# Mutating a nanobody against an Alcaligenes phage tail assembly protein

The target is a phage tail assembly protein from Alcaligenes: MKDETIQKQTPVTTQPGQVELDTPIKRGADVITHVQLRKPKSGELRGLNLANLANLDVSSLIKLIPRISQPALVEQEVANLDPADLTALGVEVATFLAPKKLQQDFQ

The starting nanobody, numbered sequentially rather than by an antibody scheme: QVQLQESGGGLVQPGGSLRLSCAASGSVPLGYIVGWYRQAPGKQREPVAISLSRSNLKYAEPVKGRFTISRDNAQNKVYLQMNSLKPEDTAVYYCWLYQLATGEESWGQGTQVTVSS

In silico complex, binder last:
């Protein structure tokens, strides 16, 4: 009856840059449960300090995440995230900035 | 300072499975990359698996499809599930942590995995 759907939802459905929110974001009748981040382009980092982003600086994350998230979040939504969810998103951001040589021996 | 402690190693027959655990303690940062490396006797330490984040996992070619890395960020634990083990997987397995903010690395003391009949 609904076996395939149940089995599909059991495995981790994450991909690079994706975060499943512990506390979903509500937008009226809609609920955001997953946020996909992409690697920022240099112009999207304008006005931000890369060292602060690598250090999970909250103010920097509030400014950057709206520029690179799908669905596109607004700053107020990022500012109101559960701290654990903001941390998970911040880690994805910092991972995009990590030295490439840490990854060159992996597939 | 971050301290890493591996456990779960042992002797296993070819085709068997083991699950390694790594507990991180001390001043564990909010943002870190974790992974597993291994070193066989007389060989250089080589990569096994890396978790850039909970959702971004990568593997060295010899272990793809057989090994799975995972992490529990709430407990600061990292796991390596090793299936379909082969004699060439025999090595000391080291947990490794890289602090994203500082670039500082930490290594565990290692846990021995021996795959033999």
């Amino acid at each position: 009856m609904k076996d395939e759907t149940i089995q599909k939802q059991t495995p981790v459905t994450t991909q690079p840059g994706q975060v499943e929110l512990d506390t979903p974001i509500k937008r009226g009748a809609d609920v955001i449960t997953h946020v996909q981040l992409r690697k920022p382009k240099s112009g999207e980092l304008r006005g931000l300090n890369l060292a602060n982003l690598a250090n999970l600086d909250v103010s920097s994350l509030i400014k950057l995440i709206p520029r690179i998230s799908q669905p596109a979040l607004v700053e107020q939504e990022v500012a109101n995230l559960d701290p654990a969810d903001l941390t998970a998103l911040g880690v994805e951001v910092a991972t995009f900035l990590a030295p490439k040589k840490l990854q060159q021996d992996f597939q | 300072q971050v301290q890493l402690q591996e456990s779960g190693g042992g002797l296993v027959q070819p085709g068997g499975s083991l699950r390694l655990s790594c507990a991180a303690s001390g001043s564990v940062p909010l943002g870190y990359i974790v992974g597993w490396y291994r070193q066989a006797p007389g060989k250089q330490r080589e990569p096994v698996a890396i978790s850039l984040s909970r959702s971004n996992l990568k593997y060295a070619e010899p272990v793809k499809g057989r090994f799975t890395i995972s992490r529990d960020n709430a407990q600061n634990k990292v796991y390596l599930q090793m299936n379909s083990l082969k004699p060439e997987d025999t090595a000391v397995y080291y947990c490794w942590l890289y602090q994203l903010a500082t670039g500082e690395e930490s290594w565990g003391q290692g846990t021995q995995v021996t795959v033999s009949s």

Every structure and binding change here is a computer prediction, and none comes from the lab.

## CDR2 and the neighbouring loops

Q: The nanobody's L52, in CDR2, rests against target T95 and Q103. How does L to H at position 52 affect recognition of the target?

A: Predicted recognition suffers, and no reliable bound arrangement emerges. A flat, polar ring may fit this spot less well than leucine's flexible, nonpolar branches. The starting design remains the current lead.

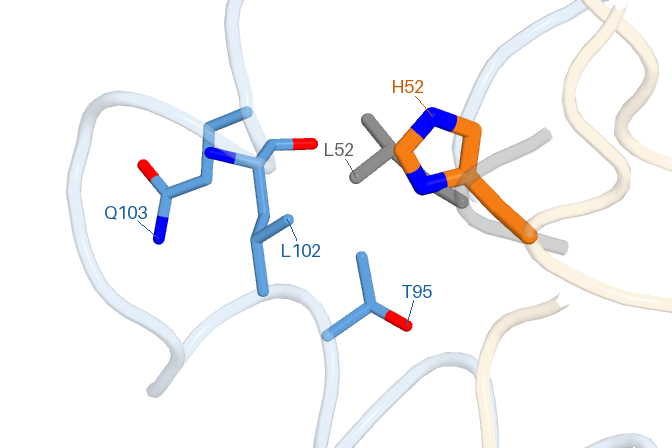
L to H at position 52 beside target T95, L102 and Q103, with the old side chain gray, the new one orange and target residues blue. Dashes in these pictures mark polar contacts in a single prediction; a bond that most other predictions lack is treated as absent in the text.

Q: Nanobody R54 grazes target T14 and E20, N56 lies against target P16, and A101 brushes target A54 and N55. R to N at position 54, N to F at 56 and A to F at 101: good idea or bad idea?

A: Bad idea; modelled binding drops. The complex is too uncertain to read. The bulky rings could crowd the interface, but no single mutation can be blamed.

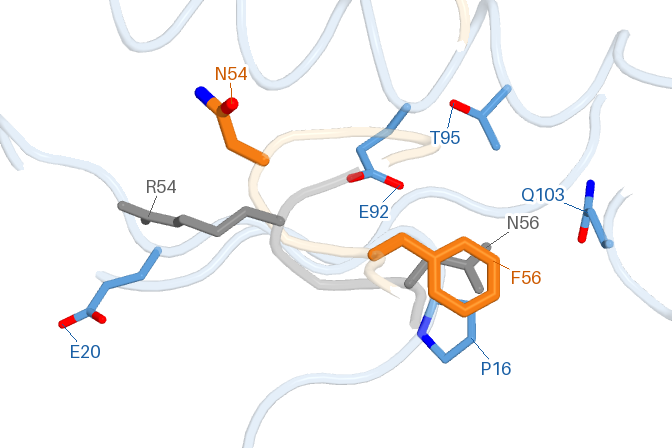
N to F at 56 and R to N at 54, with target P16, E20, E92, T95 and Q103.

Q: L30 in CDR1 contacts target T87, and the nanobody's S53 hydrogen-bonds to target E92. Would I regret ordering L to M at position 30 with S to T at 53?

A: Probably; predicted binding gets worse, and the nanobody's placement becomes unclear. Threonine keeps the hydroxyl, though its extra methyl might disturb the bond's geometry. The methionine could equally be responsible.

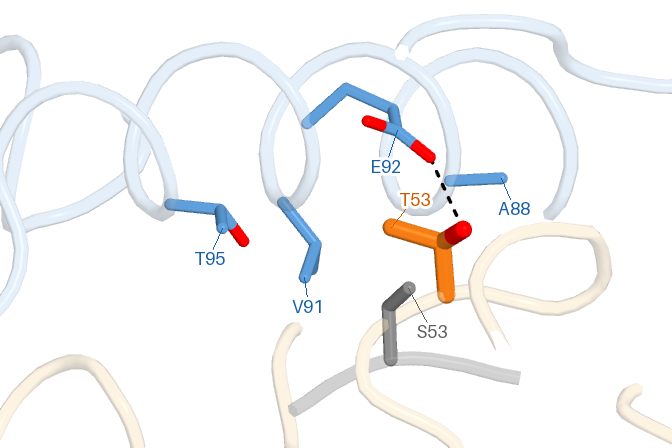
S to T at 53, with target A88, V91, E92 and T95.

Q: Besides L30 on target T87, the nanobody has I50 on target F106, and K58 hydrogen-bonding to target Q103 while touching F106 and Q107. What are L to M at position 30, I to V at 50 and K to I at 58 likely to do?

A: Likely diminish binding, with no dependable model of the complex. Isoleucine cannot make lysine's side-chain hydrogen bond, which may matter, but the methionine is again a suspect too.

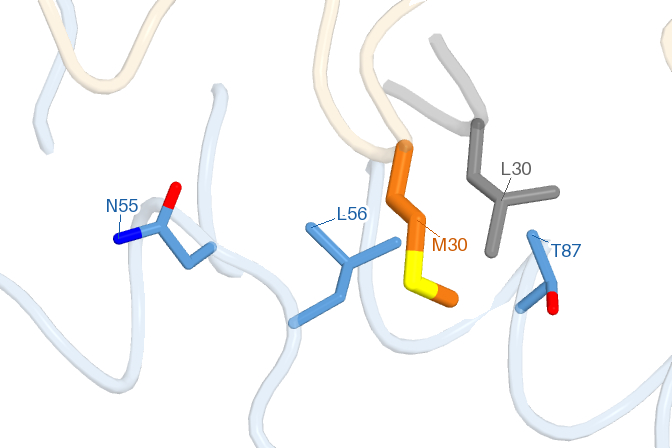
L to M at 30, with target N55, L56 and T87.

Q: Nanobody S55 touches target T14 and hydrogen-bonds to target E92 and the backbone of Q15 and Q18. Its neighbour L57 has no steady contact. How does recognition respond to S to G at position 55 and L to I at 57?

A: Predicted recognition improves, and both mutations enter the current lead. G55 only skims target V12 and T14 to P16, while I57 brushes V12. Nanobody K58 now packs against target Q103, and L52 leaves T95.

The contacts don't explain the gain, since hydrogen bonds disappear. Glycine may let CDR2 bend more comfortably beside the target's loop, but it isn't tested alone.

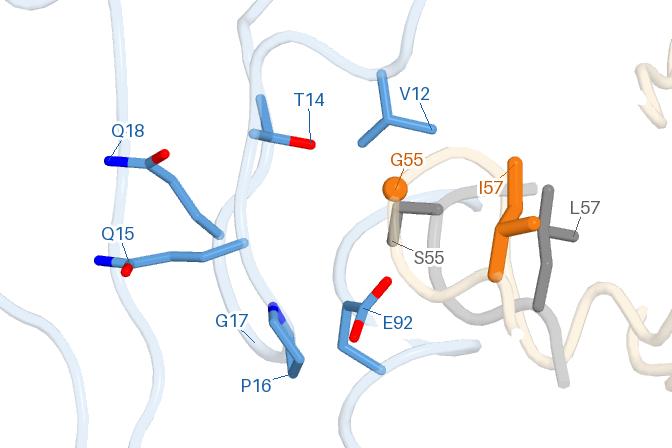
S to G at 55 and L to I at 57, with target V12, T14 to Q18, and E92.

Q: Nanobody I50 meets target F106, N56 meets target P16, and K58 meets target Q103 and F106. I to T at position 50, N to K at 56 and K to M at 58: good idea or bad?

A: Bad idea; computed binding drops sharply and no clear docking is found. The positive charge effectively moves from 58 to 56, where it may fit poorly, though the three effects can't be separated.

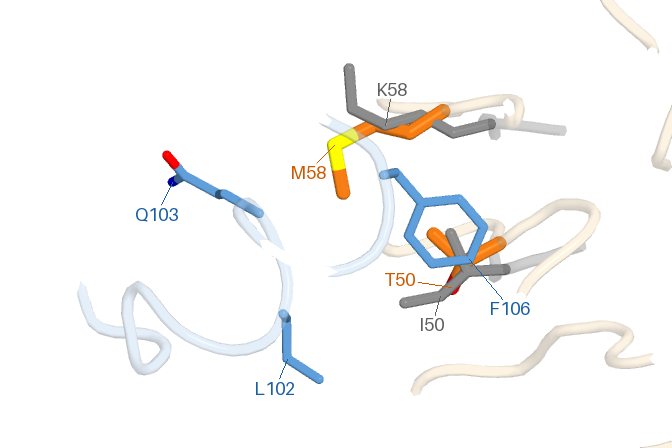
K to M at 58 and I to T at 50, with target L102, Q103 and F106.

## CDR3 and the target's helices

Q: The current lead has L52 against target Q103 and, in CDR3, L100 against target A94 and T95 and A101 against target N55. Would I regret L to G at position 52, L to W at 100 and A to Q at 101?

A: Probably; predicted binding gets much worse, with no trustworthy complex. Removing a packing side chain in CDR2 and enlarging two in CDR3 could each spoil the fit.

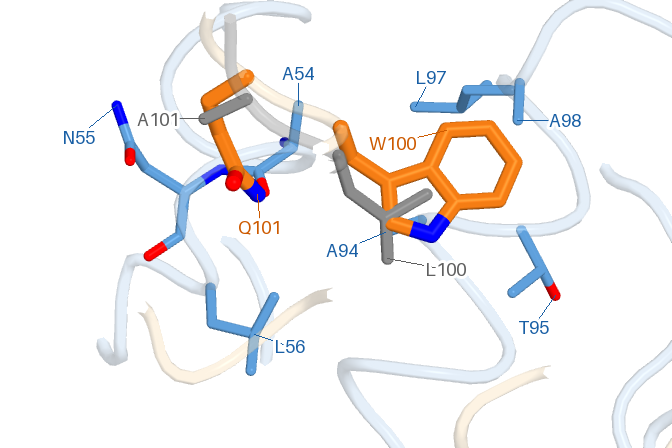
L to W at 100 and A to Q at 101, laid onto the earlier design's pose, with target A54, N55, L56, A94, T95, L97 and A98.

Q: What is L to W at position 100 likely to do by itself, given that this leucine sits on target A94 and T95?

A: Likely diminish binding a great deal. The model again cannot place the nanobody with confidence, so tryptophan alone is enough to do the damage. Its rigid double ring is probably too large to lie against this helix.

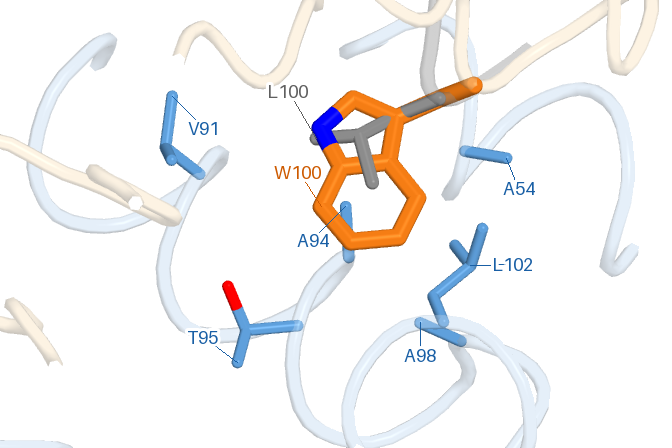
L to W at 100, with target A54, V91, A94, T95, A98 and L102.

## CDR2, from target E92 to F106

Q: Nanobody S53 hydrogen-bonds to target E92, and Y59 only grazes target F106. What happens to recognition with S to G at position 53 and Y to L at 59?

A: Predicted recognition suffers badly, leaving no credible bound pose. Glycine has no hydroxyl to offer the glutamate, a plausible cause, although losing the tyrosine might also unsettle the nanobody.

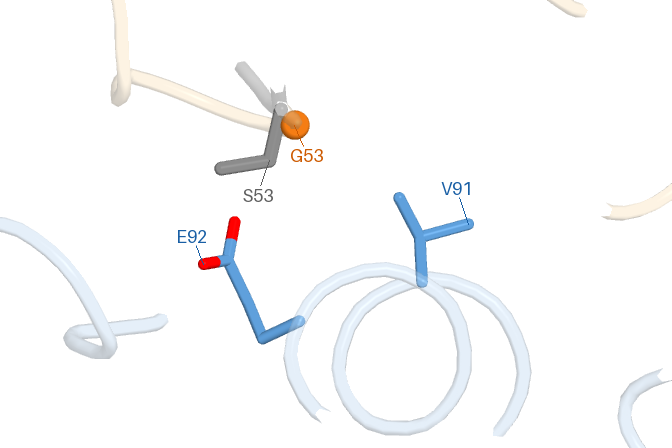
S to G at 53, with target V91 and E92.

Q: Nanobody L52 leans on target Q103, and N56 on target P16. L to T at position 52 plus N to I at 56: good idea or bad?

A: Bad idea; expected binding falls steeply and the docking is unresolved. Both newcomers branch right next to the backbone, which may strain the loop, and threonine also lacks leucine's reach.

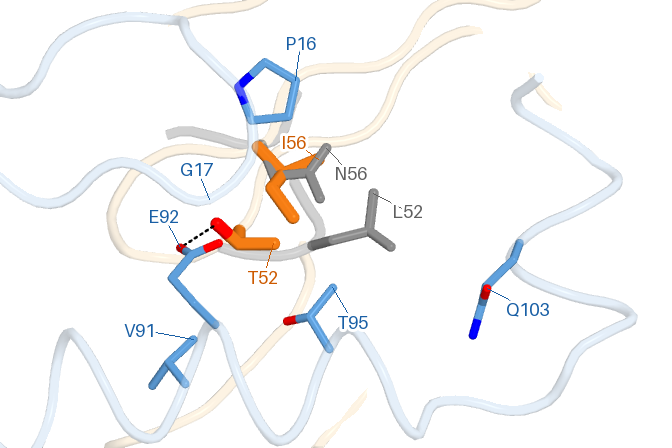
N to I at 56 and L to T at 52, with target P16, G17, V91, E92, T95 and Q103.

Q: The nanobody's I50 packs against the ring of target F106. Is I to D at position 50 something I'd regret ordering?

A: No, it improves predicted binding and joins the current lead. D50 still touches F106. Nanobody K58 trades its packing on target Q103 for hydrogen bonds to the backbone of L102 and Q104. Nanobody I33 gains target L102, while framework P47 loses target D105.

Aspartate is an odd partner for an aromatic ring, so the benefit is probably indirect. Its negative charge may help position K58, or its smaller size may let the target settle differently.

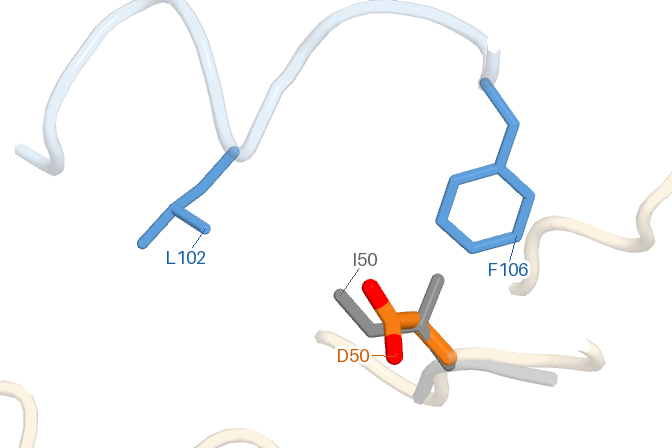
I to D at 50, with target L102 and F106.

## The flanks: target A54 and N55, and the C-terminal tail

Q: A101 in CDR3 sits against target N55. What is A to P at position 101 likely to do to binding?

A: Likely diminish it severely, with no convincing complex. Proline restricts the backbone and removes its amide hydrogen, so CDR3 may struggle to keep its preferred shape.

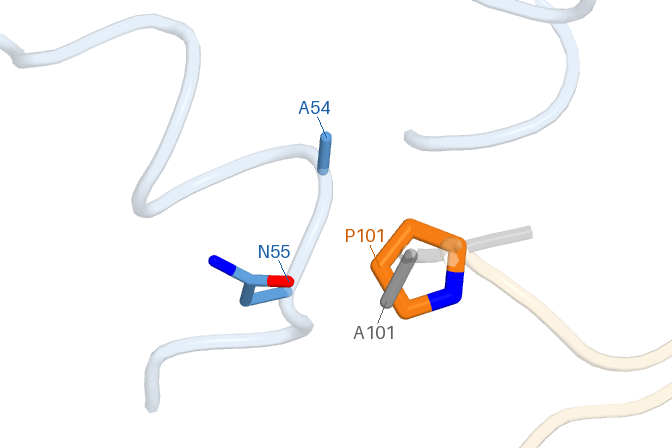
A to P at 101, with target A54 and N55.

Q: Nanobody G31 brushes target V91. K58 hydrogen-bonds to the backbone of target L102 and Q104 and touches F106, and L100 rests on target A94 and T95. How do G to A at position 31, K to H at 58 and L to I at 100 affect recognition?

A: Predicted recognition improves greatly, and all three pass into the current lead. H58 lies along target Q103, Q104, D105 and F106. I100 keeps A94 and T95, and A31 lightly meets target A54, L56 and A94. Nanobody L30 picks up target L56, and A101 shifts from target N55 to A54.

Histidine's ring may give the target's tail a broad, polar surface to rest on, while alanine may steady CDR1. The credit belongs to the set.

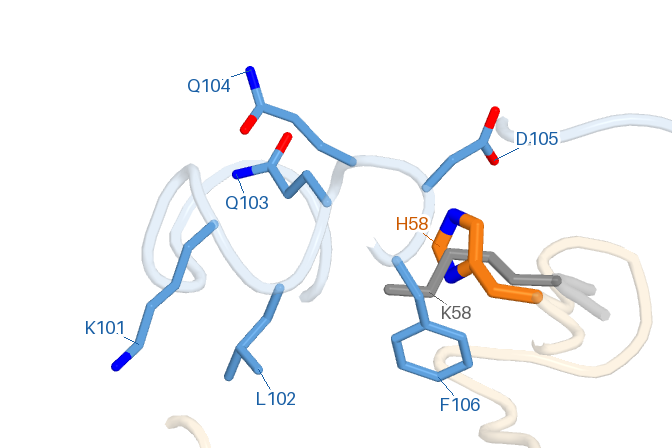
K to H at 58, with target K101 through F106.

Q: Nanobody D50 touches target F106, G55 skims target V12 and T14 to P16, and Y98 packs against target P99 and L102. D to N at position 50, G to S at 55 and Y to Q at 98: good idea or bad?

A: Bad idea; modelled binding drops a long way. N50 keeps F106, and S55 hydrogen-bonds to target E92 and the backbone of G17. Nanobody Y37 gains a hydrogen bond to target D105, which P47 also touches.

However, Q98 retains only L102, H58 loses target Q104 and D105, and A101 loses target A54. The lost packing may outweigh the new hydrogen bonds.

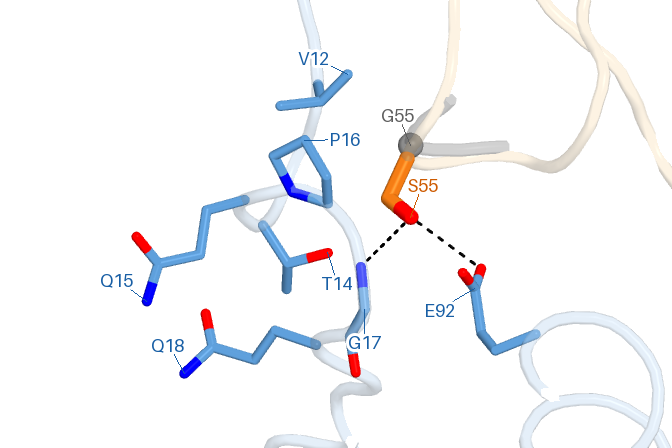
G to S at 55, with target V12, T14 to Q18, and E92.

## CDR2 and CDR3 across the interface

Q: Nanobody L52 contacts target T95 and Q103, G55 skims the target loop around T14, and N56 contacts target P16. Would I regret L to Q at position 52, G to Y at 55 and N to Y at 56?

A: Probably; predicted binding gets far worse, and the pose cannot be pinned down. Adjacent tyrosines may overcrowd the space beside the target's loop, and glutamine makes position 52 polar.

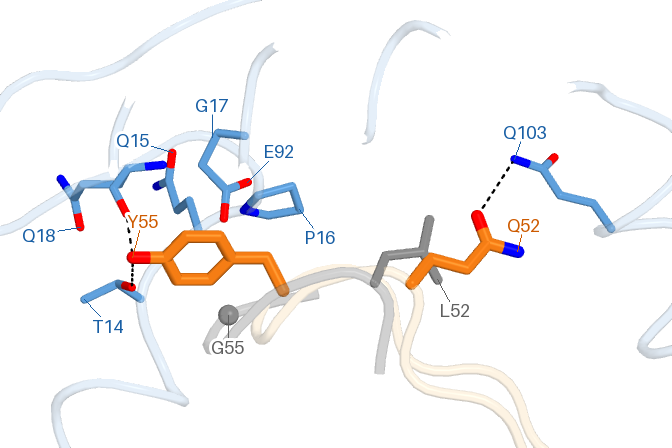
G to Y at 55 and L to Q at 52, with target T14 to Q18, E92 and Q103.

Q: The current lead's A101 now rests on target A54. What is A to P at position 101 likely to do in this setting?

A: Likely diminish binding sharply again, though this time the contacts are readable. P101 touches target N55 instead of A54. Nanobody L52 gains target L102 and a backbone hydrogen bond to T95, while H58 loses target Q103. Proline's cost in both backgrounds suggests a backbone constraint that shifts the whole fit.

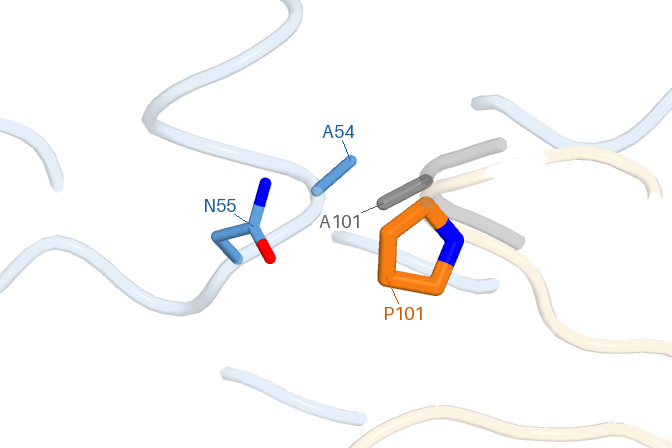
A to P at 101, with target A54 and N55.

Q: Nanobody D50 meets target F106, G55 skims target V12 and T14 to P16, and H58 spans target Q103 to F106. How does recognition change with D to I at position 50, G to S at 55 and H to K at 58, all starting residues?

A: Predicted recognition suffers heavily. I50 keeps F106. S55 touches target T14 and hydrogen-bonds to E92 and the backbone of G17, and L52 gains a backbone hydrogen bond to target T95. K58 contacts target Q103, F106 and Q107 but misses Q104 and D105, and I33 loses target L102.

With A31, I57 and I100 still present, the drop implies that D50, G55 and H58 matter as a group.

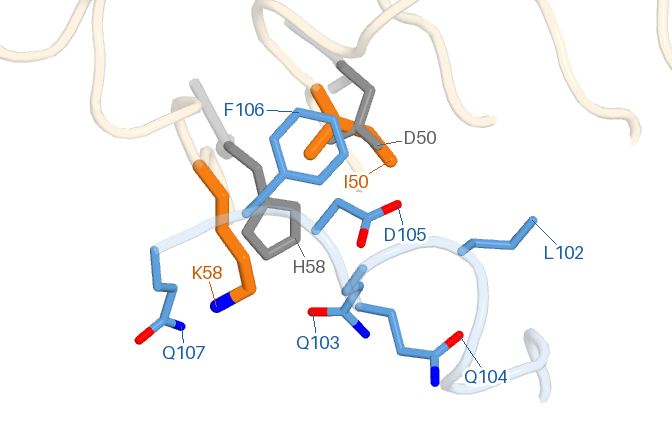
H to K at 58 and D to I at 50, with target L102 through Q107.

## What this target wants

The best design is the lead from round 13, which carries A31, D50, G55, I57, H58 and I100. It has a confidently modelled interface and is predicted to bind far better than the start.

Its sequence: QVQLQESGGGLVQPGGSLRLSCAASGSVPLAYIVGWYRQAPGKQREPVADSLSRGNIHYAEPVKGRFTISRDNAQNKVYLQMNSLKPEDTAVYYCWLYQIATGEESWGQGTQVTVSS

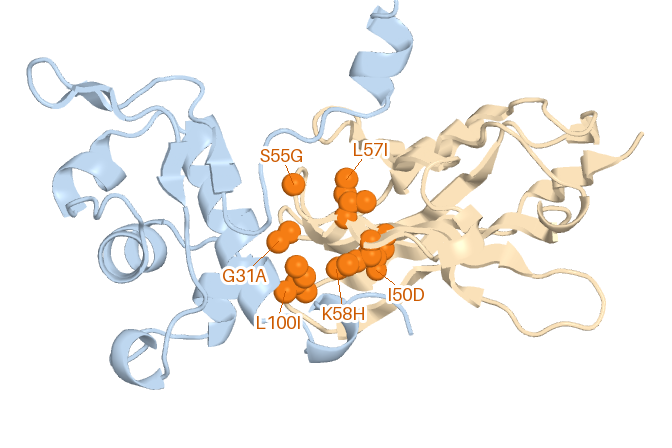
The final complex, with the target pale blue, the nanobody pale orange and side chains that differ from the start as orange spheres.

The predictions favor a close fit around the target's C-terminal stretch. Nanobody I33, W96 and Y98 give target L102 nonpolar and aromatic company, while P47, D50 and H58 meet target F106. Aspartate at 50 is the only mutation shown to help on its own, and histidine at 58 is favored as part of a group.

Along the target's helices, the models favor mid-sized aliphatic side chains: L52 on T95 and Q103, and I100 on A94 and T95. They also keep the small hydroxyl of S53 for target E92, a small A101 against target A54, and L30 on target L56. Beside the target's N-terminal loop they favor glycine at 55 and retain N56 on P16. The cases for 30, 53, 55 and 56 rest on combined mutations.

The clearest things to avoid are histidine at 52, tryptophan at 100 and proline at 101, each of which lowers predicted binding alone. Extra hydrogen bonds are no guarantee either: serine at 55 makes them, yet the designs carrying it trail their glycine counterparts in the predictions.